User: What is the starting design, and how does it sit on its target? These are the sequences.

Target, small, acid-soluble spore protein Tlp from Bacillaceae: MQKPNKDDRSNNVERLEQMVENTQQNIQEANETADNTNLTASQKEQIKEKNQHRQESIEQFQIEIQEEKAYREGNDLQ

Starting minibinder, 85 residues: SEEEEEEEEERRLFSRYQMDVQDVLDDLDIIAQSSSSSSLEEVEKLFEKYFSRFLSIVKSFPFSSTDLNQLFDTFEKILKRVKNR

Predicted starting complex, target first:
Amino acid sequence: MQKPNKDDRSNNVERLEQMVENTQQNIQEANETADNTNLTASQKEQIKEKNQHRQESIEQFQIEIQEEKAYREGNDLQ
Amino acid sequence: SEEEEEEEEERRLFSRYQMDVQDVLDDLDIIAQSSSSSSLEEVEKLFEKYFSRFLSIVKSFPFSSTDLNQLFDTFEKILKRVKNR
Repeated sequence: MQKPNKDDRSNNVERLEQMVENTQQNIQEANETADNTNLTASQKEQIKEKNQHRQESIEQFQIEIQEEKAYREGNDLQ
Repeated sequence: SEEEEEEEEERRLFSRYQMDVQDVLDDLDIIAQSSSSSSLEEVEKLFEKYFSRFLSIVKSFPFSSTDLNQLFDTFEKILKRVKNR
């Protein structure tokens, strides 16, 4: 028996995963730029605070991703 | 009202992304506030990385024309501010 073809896009999961990847790269690139730039301690602290907020956003996105995947698996149960 | 719930969810996802774009542009402002002129090249490199990823996301995320114009306008305003510093 063939699996049903899933043509419908999983828009929310895909969008959330793209946001996680984008945010992770933003953290990495902000840290790399701060390391390559002669920033003051105040500037470094501001970037650290923004990266902490980015990490919190990633954690929220990942929770929403898991909830969306569980909803889809619940709908697919036989 | 499933259509209304889907539209509201799309607005939340766009709003979250728009906030992330603003956070990125704030990084550029923080770094550009340095009195050292040597940081301008690093600010331009960071901007180019962020803008390149923004373009990749635009291809994958179905923004309206109005939303796209707002995001592009935001990037341009920050770049002009950095250059005019």

Advisor: All structures and changes in binding here are computed, not measured in a laboratory. Two binder helices lie against a largely helical target surface. On the first, Leu13 and Tyr17 rest on target Arg15 and Met19, Arg16 pairs with target Glu64, and Asp20 hydrogen-bonds to target Asn22 and Asn26. Further along, Asp23, Asp26 and Asp27 face target Lys50 and Arg54, while Ile30 and Ile31 meet target Ile47. The second helix covers the target from Gln25 to Thr33. Each binder mutant is compared with the template, meaning the best design so far.

User: What happens with aspartate 23 to asparagine and arginine 53 to aspartate?

Advisor: This mutant comes out behind in the prediction. In the template, Asp23 forms a salt bridge with target Lys50, and Arg53 hydrogen-bonds to target Gln25 and Asn26. Removing one charge and reversing another could disturb both sites, but the mutant cannot be placed reliably, so its contacts are unknown.

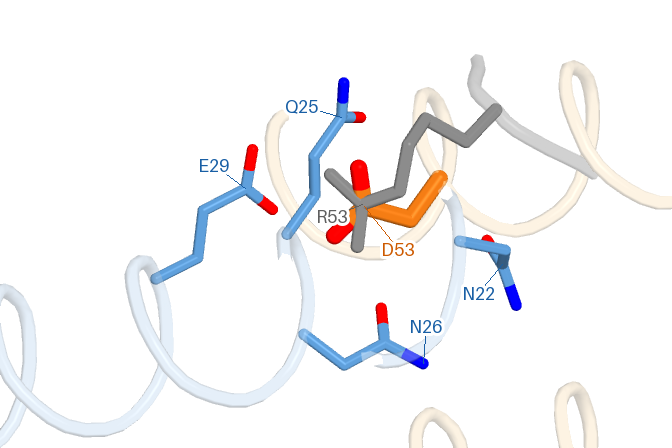
Arginine 53 to aspartate, overlaid on the template's pose near target Gln25, Asn26 and Glu29, with the old side chain gray, the new one orange and target residues blue. Throughout, dashed lines are the polar contacts of just the one model drawn; a bond that most other predictions lack is treated as absent in the text.

User: And isoleucine 31 to leucine with leucine 46 to valine?

Advisor: The pair is computed to be unfavorable. Ile31 sits against target Thr33 and Ile47, and Leu46 against target Glu29 and Thr33. Both replacements remain hydrophobic, so shape may matter, though no dependable pose confirms that.

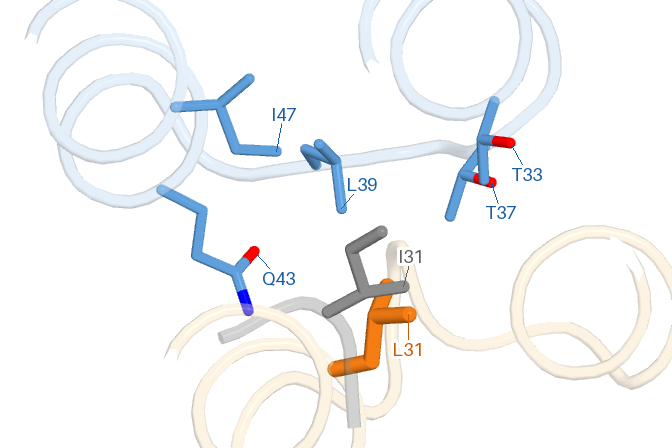
Isoleucine 31 to leucine, overlaid on the template's pose near target Thr33 and Ile47.

User: What about glutamine 33 to phenylalanine and arginine 53 to lysine?

Advisor: That is a predicted loss, with the binding position uncertain. Gln33 only grazes target Gln43. Lysine keeps the charge of Arg53 but offers fewer hydrogen-bond donors to target Gln25 and Asn26. Either mutation could be responsible.

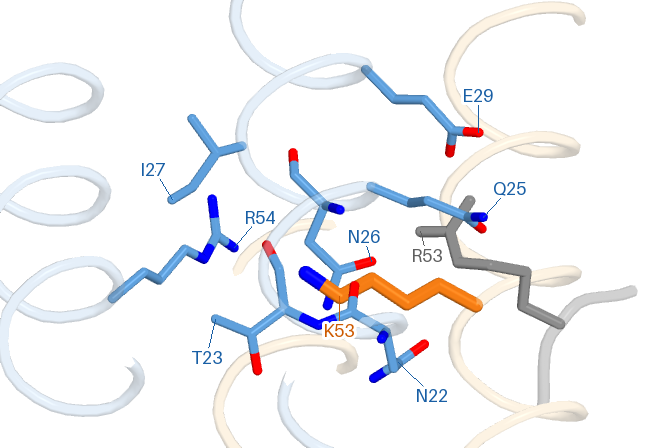
Arginine 53 to lysine, overlaid on the template's pose near target Gln25 and Asn26.

User: How does aspartate 27 to glutamine fare with glutamine 33 to histidine?

Advisor: The combination is predicted to be deleterious. Neutral glutamine cannot reproduce the salt bridge from Asp27 to target Arg54. Without a trustworthy pose, the role of His33 at the interface's edge is unclear.

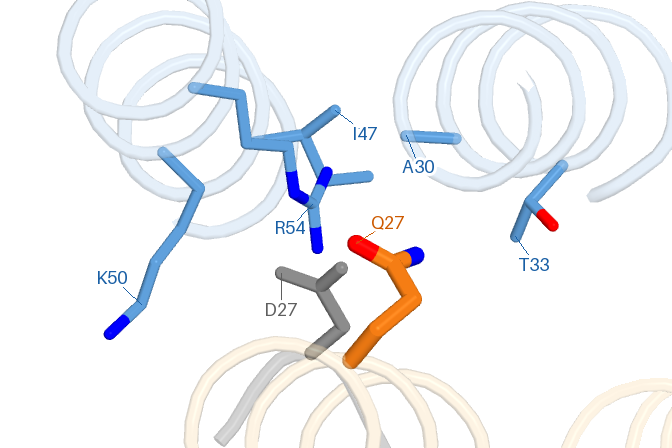
Aspartate 27 to glutamine, with target Lys50 and Arg54.

User: Suppose it is aspartate 27 to alanine, plus glutamate 42 to leucine?

Advisor: This too comes out behind in the prediction, and its placement is unresolved. Alanine gives up the charge that pairs with target Arg54, while Glu42 has only glancing contact with target Thr33, Asn36 and Thr37.

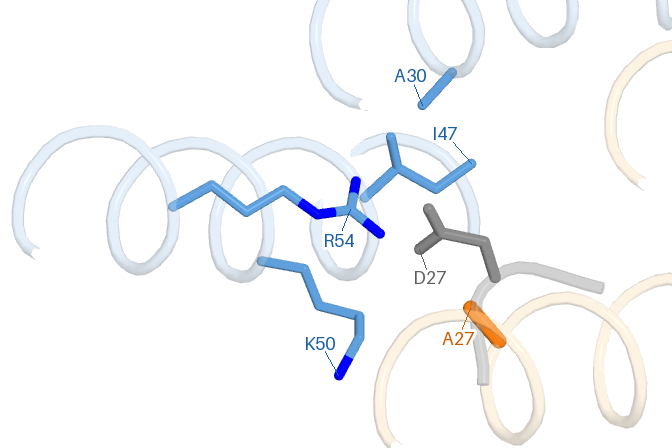
Aspartate 27 to alanine, overlaid on the template's pose near target Lys50 and Arg54.

User: What do lysine 49 to glutamate and arginine 53 to tyrosine do?

Advisor: They are predicted to be damaging together. Lys49 lies against target Glu29, so an acid there might be repelled, and tyrosine may not reproduce the hydrogen bonds of Arg53. No reliable pose is available to check either idea.

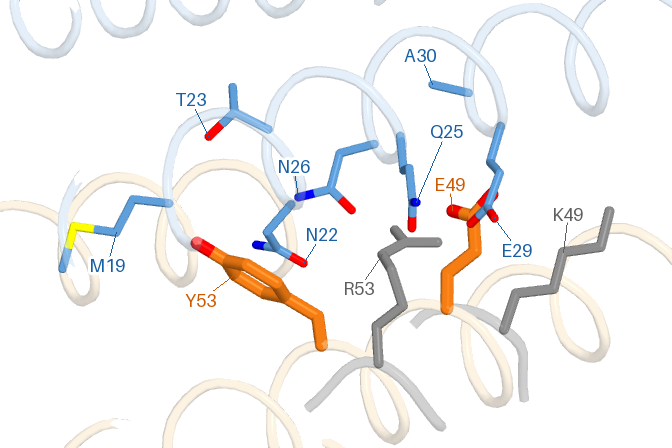
Arginine 53 to tyrosine and lysine 49 to glutamate, overlaid on the template's pose near target Gln25, Asn26 and Glu29.

User: And glutamate 9 to valine with aspartate 27 to tryptophan?

Advisor: The result is a predicted loss, without a settled pose. Glu9 just brushes target Asn12, whereas tryptophan puts a bulky ring where Asp27 pairs with target Arg54. Glutamine, alanine and tryptophan all lack that charge, suggesting it matters, although each comes with another mutation.

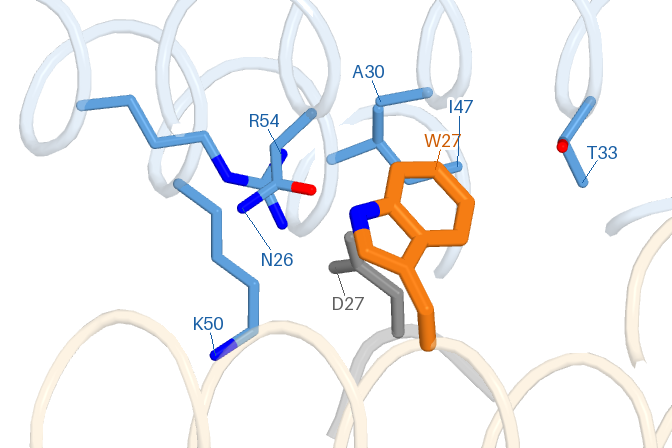
Aspartate 27 to tryptophan, with target Lys50 and Arg54.

User: What about leucine 46 to isoleucine and arginine 53 to isoleucine?

Advisor: This mutant is computed to be unfavorable. Branching nearer the backbone at binder position 46 may alter its fit against target Glu29 and Thr33, and Ile53 has no side-chain hydrogen-bonding groups. The pose is too uncertain to show which matters.

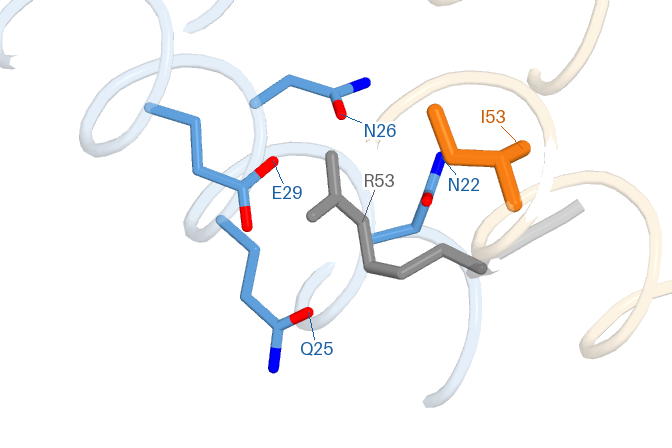
Arginine 53 to isoleucine, overlaid on the template's pose near target Gln25, Asn26 and Glu29.

User: How about glutamate 10 to lysine with aspartate 23 to glutamate?

Advisor: In the prediction it comes out behind, again without reliable placement. Glu10 has no consistent target contact. Glutamate keeps the charge of Asp23, but its extra length may fit poorly beside target Lys50 and Arg54.

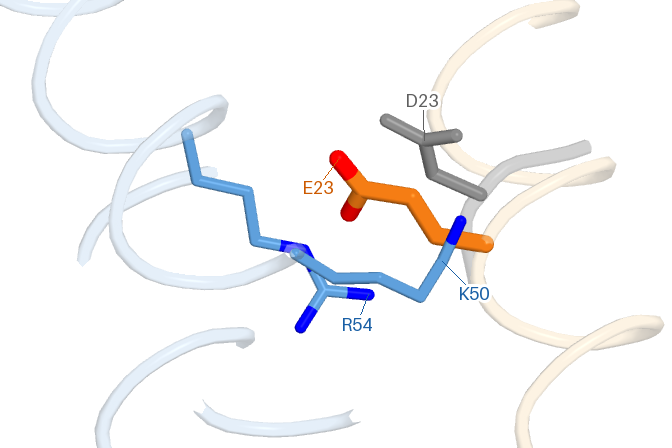
Aspartate 23 to glutamate, overlaid on the template's pose near target Lys50 and Arg54.

User: And glutamate 10 to lysine with isoleucine 30 to phenylalanine?

Advisor: These are predicted to be deleterious, and no clear pose emerges. Ile30 nestles among target Gln43, Gln46 and Ile47, where a ring may be too large. Lys10 appears in both this mutant and the previous one, so it could also be the cause.

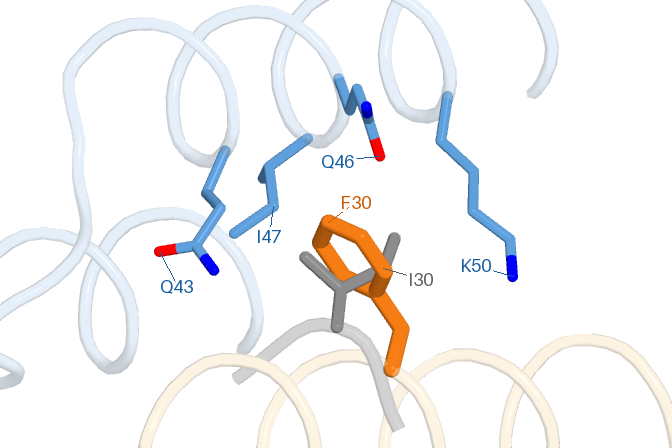
Isoleucine 30 to phenylalanine, with target Gln43, Gln46 and Ile47.

User: What happens with glutamate 9 to serine and tyrosine 17 to glutamate?

Advisor: That is a predicted gain, and it becomes the template. Glu17 keeps tyrosine's contact with target Met19 and adds a salt bridge to target Arg15, a plausible source of the improvement. Ser9, like the glutamate it replaces, only skims target Asn12. Further away, binder Ile31 and Gln33 gain backbone hydrogen bonds with target Gln43, and Gln33 also bonds to target Gln46.

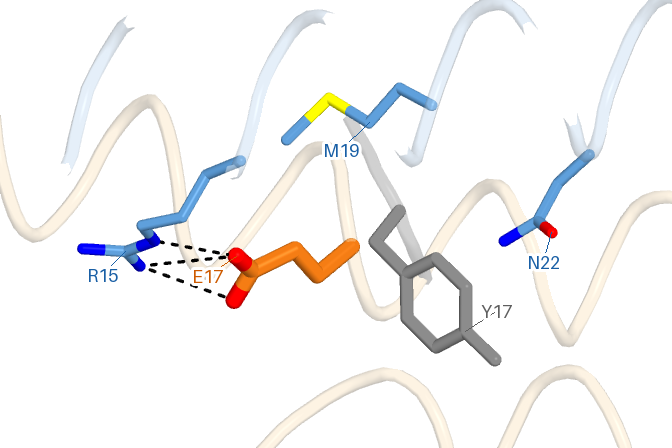
Tyrosine 17 to glutamate, with target Arg15 and Met19.

User: On that template, what about aspartate 20 to asparagine and arginine 53 to isoleucine?

Advisor: The pair is predicted to be strongly advantageous, and both mutations carry forward. Asn20 retains aspartate's hydrogen bond to target Asn22, adds others to target Thr23 and the Met19 backbone, and rests against Met19. Ile53 trades arginine's hydrogen bonds with target Asn22, Gln25 and Asn26 for packing against target Glu29. Ile53 also features in an earlier predicted loss, so its effect may depend on the accompanying mutations, or Asn20 may supply the gain.

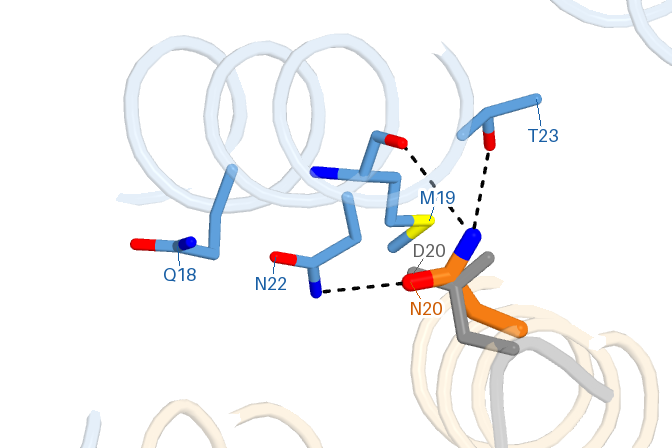
Aspartate 20 to asparagine, with target Met19, Asn22 and Thr23.

User: What do glutamine 33 to asparagine and isoleucine 57 to glutamate do?

Advisor: They produce a large predicted loss and no credible pose. Shorter asparagine may not reach target Gln46, to which Gln33 hydrogen-bonds, and glutamate puts a charge where Ile57 lies against target Asn22.

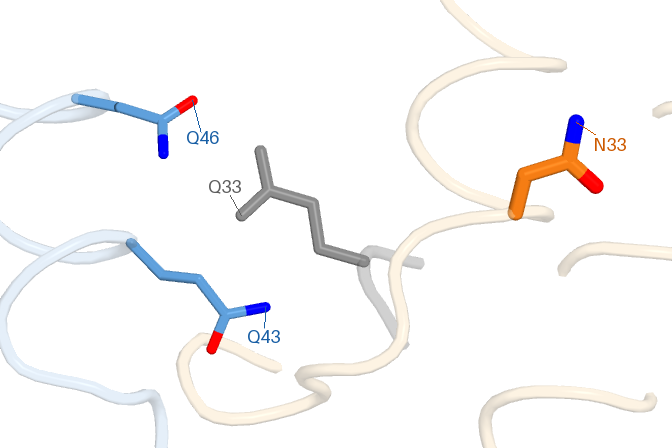
Glutamine 33 to asparagine, overlaid on the template's pose near target Gln43 and Gln46.

User: And glutamate 7 to lysine with glutamate 17 to tyrosine?

Advisor: This comes out far behind in the prediction. Tyr17 still touches target Met19, but the salt bridge to target Arg15 gives way to a hydrogen bond with its backbone. Binder Asn20 also loses its bond to target Asn22. This supports an acid at position 17, although Lys7, which like Glu7 makes no lasting target contact, may contribute.

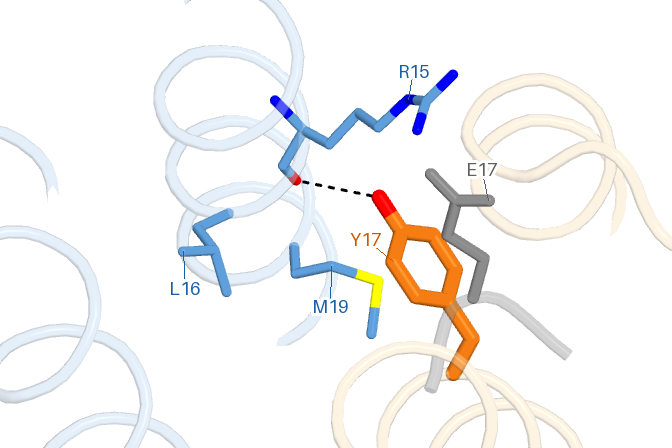
Glutamate 17 to tyrosine, with target Arg15, Leu16 and Met19.

User: How about glutamate 7 to tryptophan with phenylalanine 61 to glutamate?

Advisor: It is computed to be highly unfavorable. Glu7 makes no regular target contact, but Phe61, in a binder loop, covers target Gln18 and Met19. Replacing that ring with a charge is the likelier problem, though the mutant's placement is uncertain.

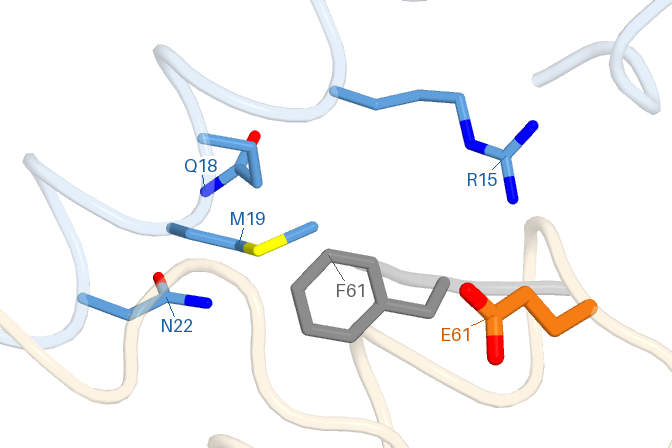
Phenylalanine 61 to glutamate, overlaid on the template's pose near target Gln18 and Met19.

User: What about asparagine 20 to aspartate and serine 35 to phenylalanine?

Advisor: The mutant is predicted to be severely damaging. Asp20 keeps the hydrogen bond to target Asn22 but loses asparagine's contacts with target Met19 and Thr23, suggesting that a charge suits this spot poorly. In the binder loop, Phe35 loses serine's faint contact with target Thr40, and nearby Ile30 comes off target Ile47, so the blame may be shared.

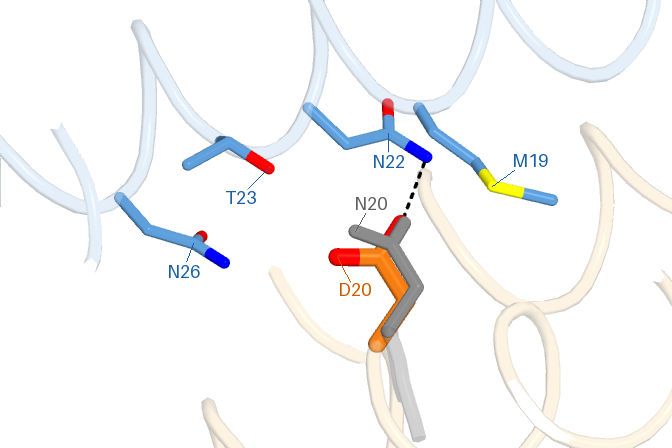
Asparagine 20 to aspartate, with target Met19, Asn22 and Thr23.

User: And glutamate 6 to aspartate with arginine 16 to tyrosine?

Advisor: Together they are predicted to be neutral, and the template stays. Tyr16 keeps arginine's contact with target Met19, swaps the salt bridge to target Glu64 for a hydrogen bond, and spreads over target Leu16 and Phe61. Broader packing may offset the lost charge pair. Asp6 gains only a slight touch on target Arg9.

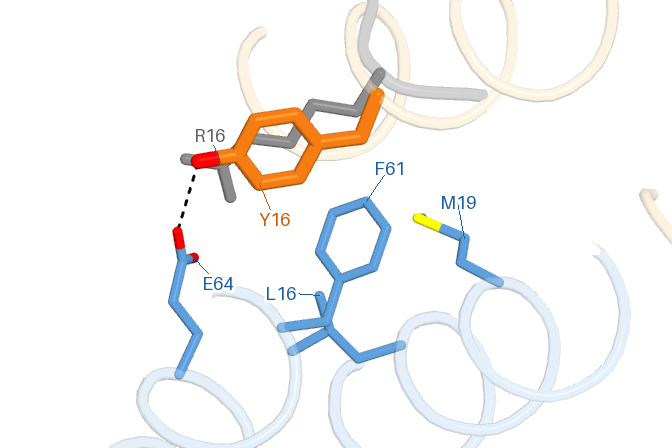
Arginine 16 to tyrosine, with target Leu16, Met19, Phe61 and Glu64.

User: What happens with asparagine 20 to isoleucine and serine 38 to isoleucine?

Advisor: They are predicted to be beneficial, and both enter the template. Ile20 gives up asparagine's hydrogen bonds and packs against target Met19 and Phe61, two hydrophobic side chains. In the binder loop, Ile38 exchanges serine's hydrogen bond to the target Asn38 backbone for contact with target Thr37. Either new contact could explain the gain.

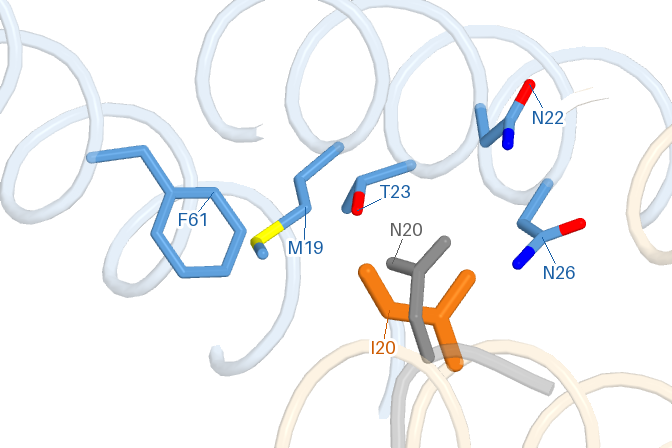
Asparagine 20 to isoleucine, with target Met19, Asn22, Thr23 and Phe61.

User: Which design is best overall?

Advisor: The one carrying Ser9, Glu17, Ile20, Ile38 and Ile53, which comes out far ahead of the start in the prediction and has a confidently modelled interface.

Its sequence: SEEEEEEESERRLFSREQMIVQDVLDDLDIIAQSSSSISLEEVEKLFEKYFSIFLSIVKSFPFSSTDLNQLFDTFEKILKRVKNR

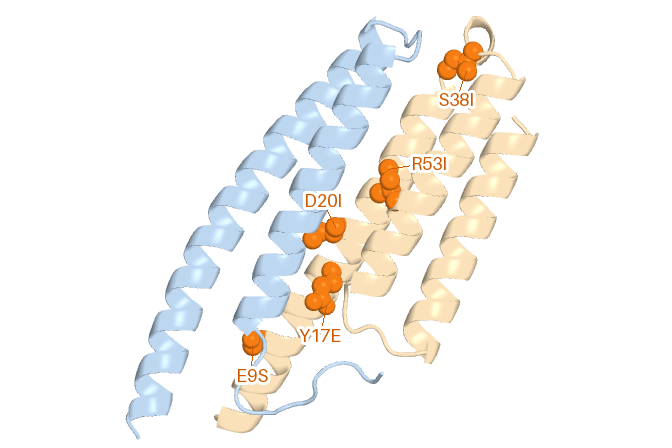
The final complex, with the target pale blue, the binder pale orange and side chains that differ from the start as orange spheres.

User: So what does this target want from a binder?

Advisor: The predictions favor hydrophobic cover around target Met19, flanked by matched charges. Binder Leu13, Ile20 and Phe61 supply the cover, with uncharged isoleucine or asparagine apparently suiting position 20 better than aspartate. Binder Glu17 pairs with target Arg15, and Arg16 with target Glu64, though tyrosine appears tolerated at 16.

Further along, they favor short acids at binder positions 23 and 27 for target Lys50 and Arg54, and Lys49 for target Glu29 and Glu32. Aliphatic binder residues complete the fit: Ile30 by target Ile47, Ile31 by Thr33, Ile38 by Thr37, Ile53 by Glu29 and Ile57 by Asn22. Binder Gln33 reaches target Gln46.

The predictions argue against removing the acids at binder positions 17, 23 and 27, adding acids at 20, 49, 57 or 61, or enlarging Ile30. Because the mutations come in pairs, each single-position preference remains an inference.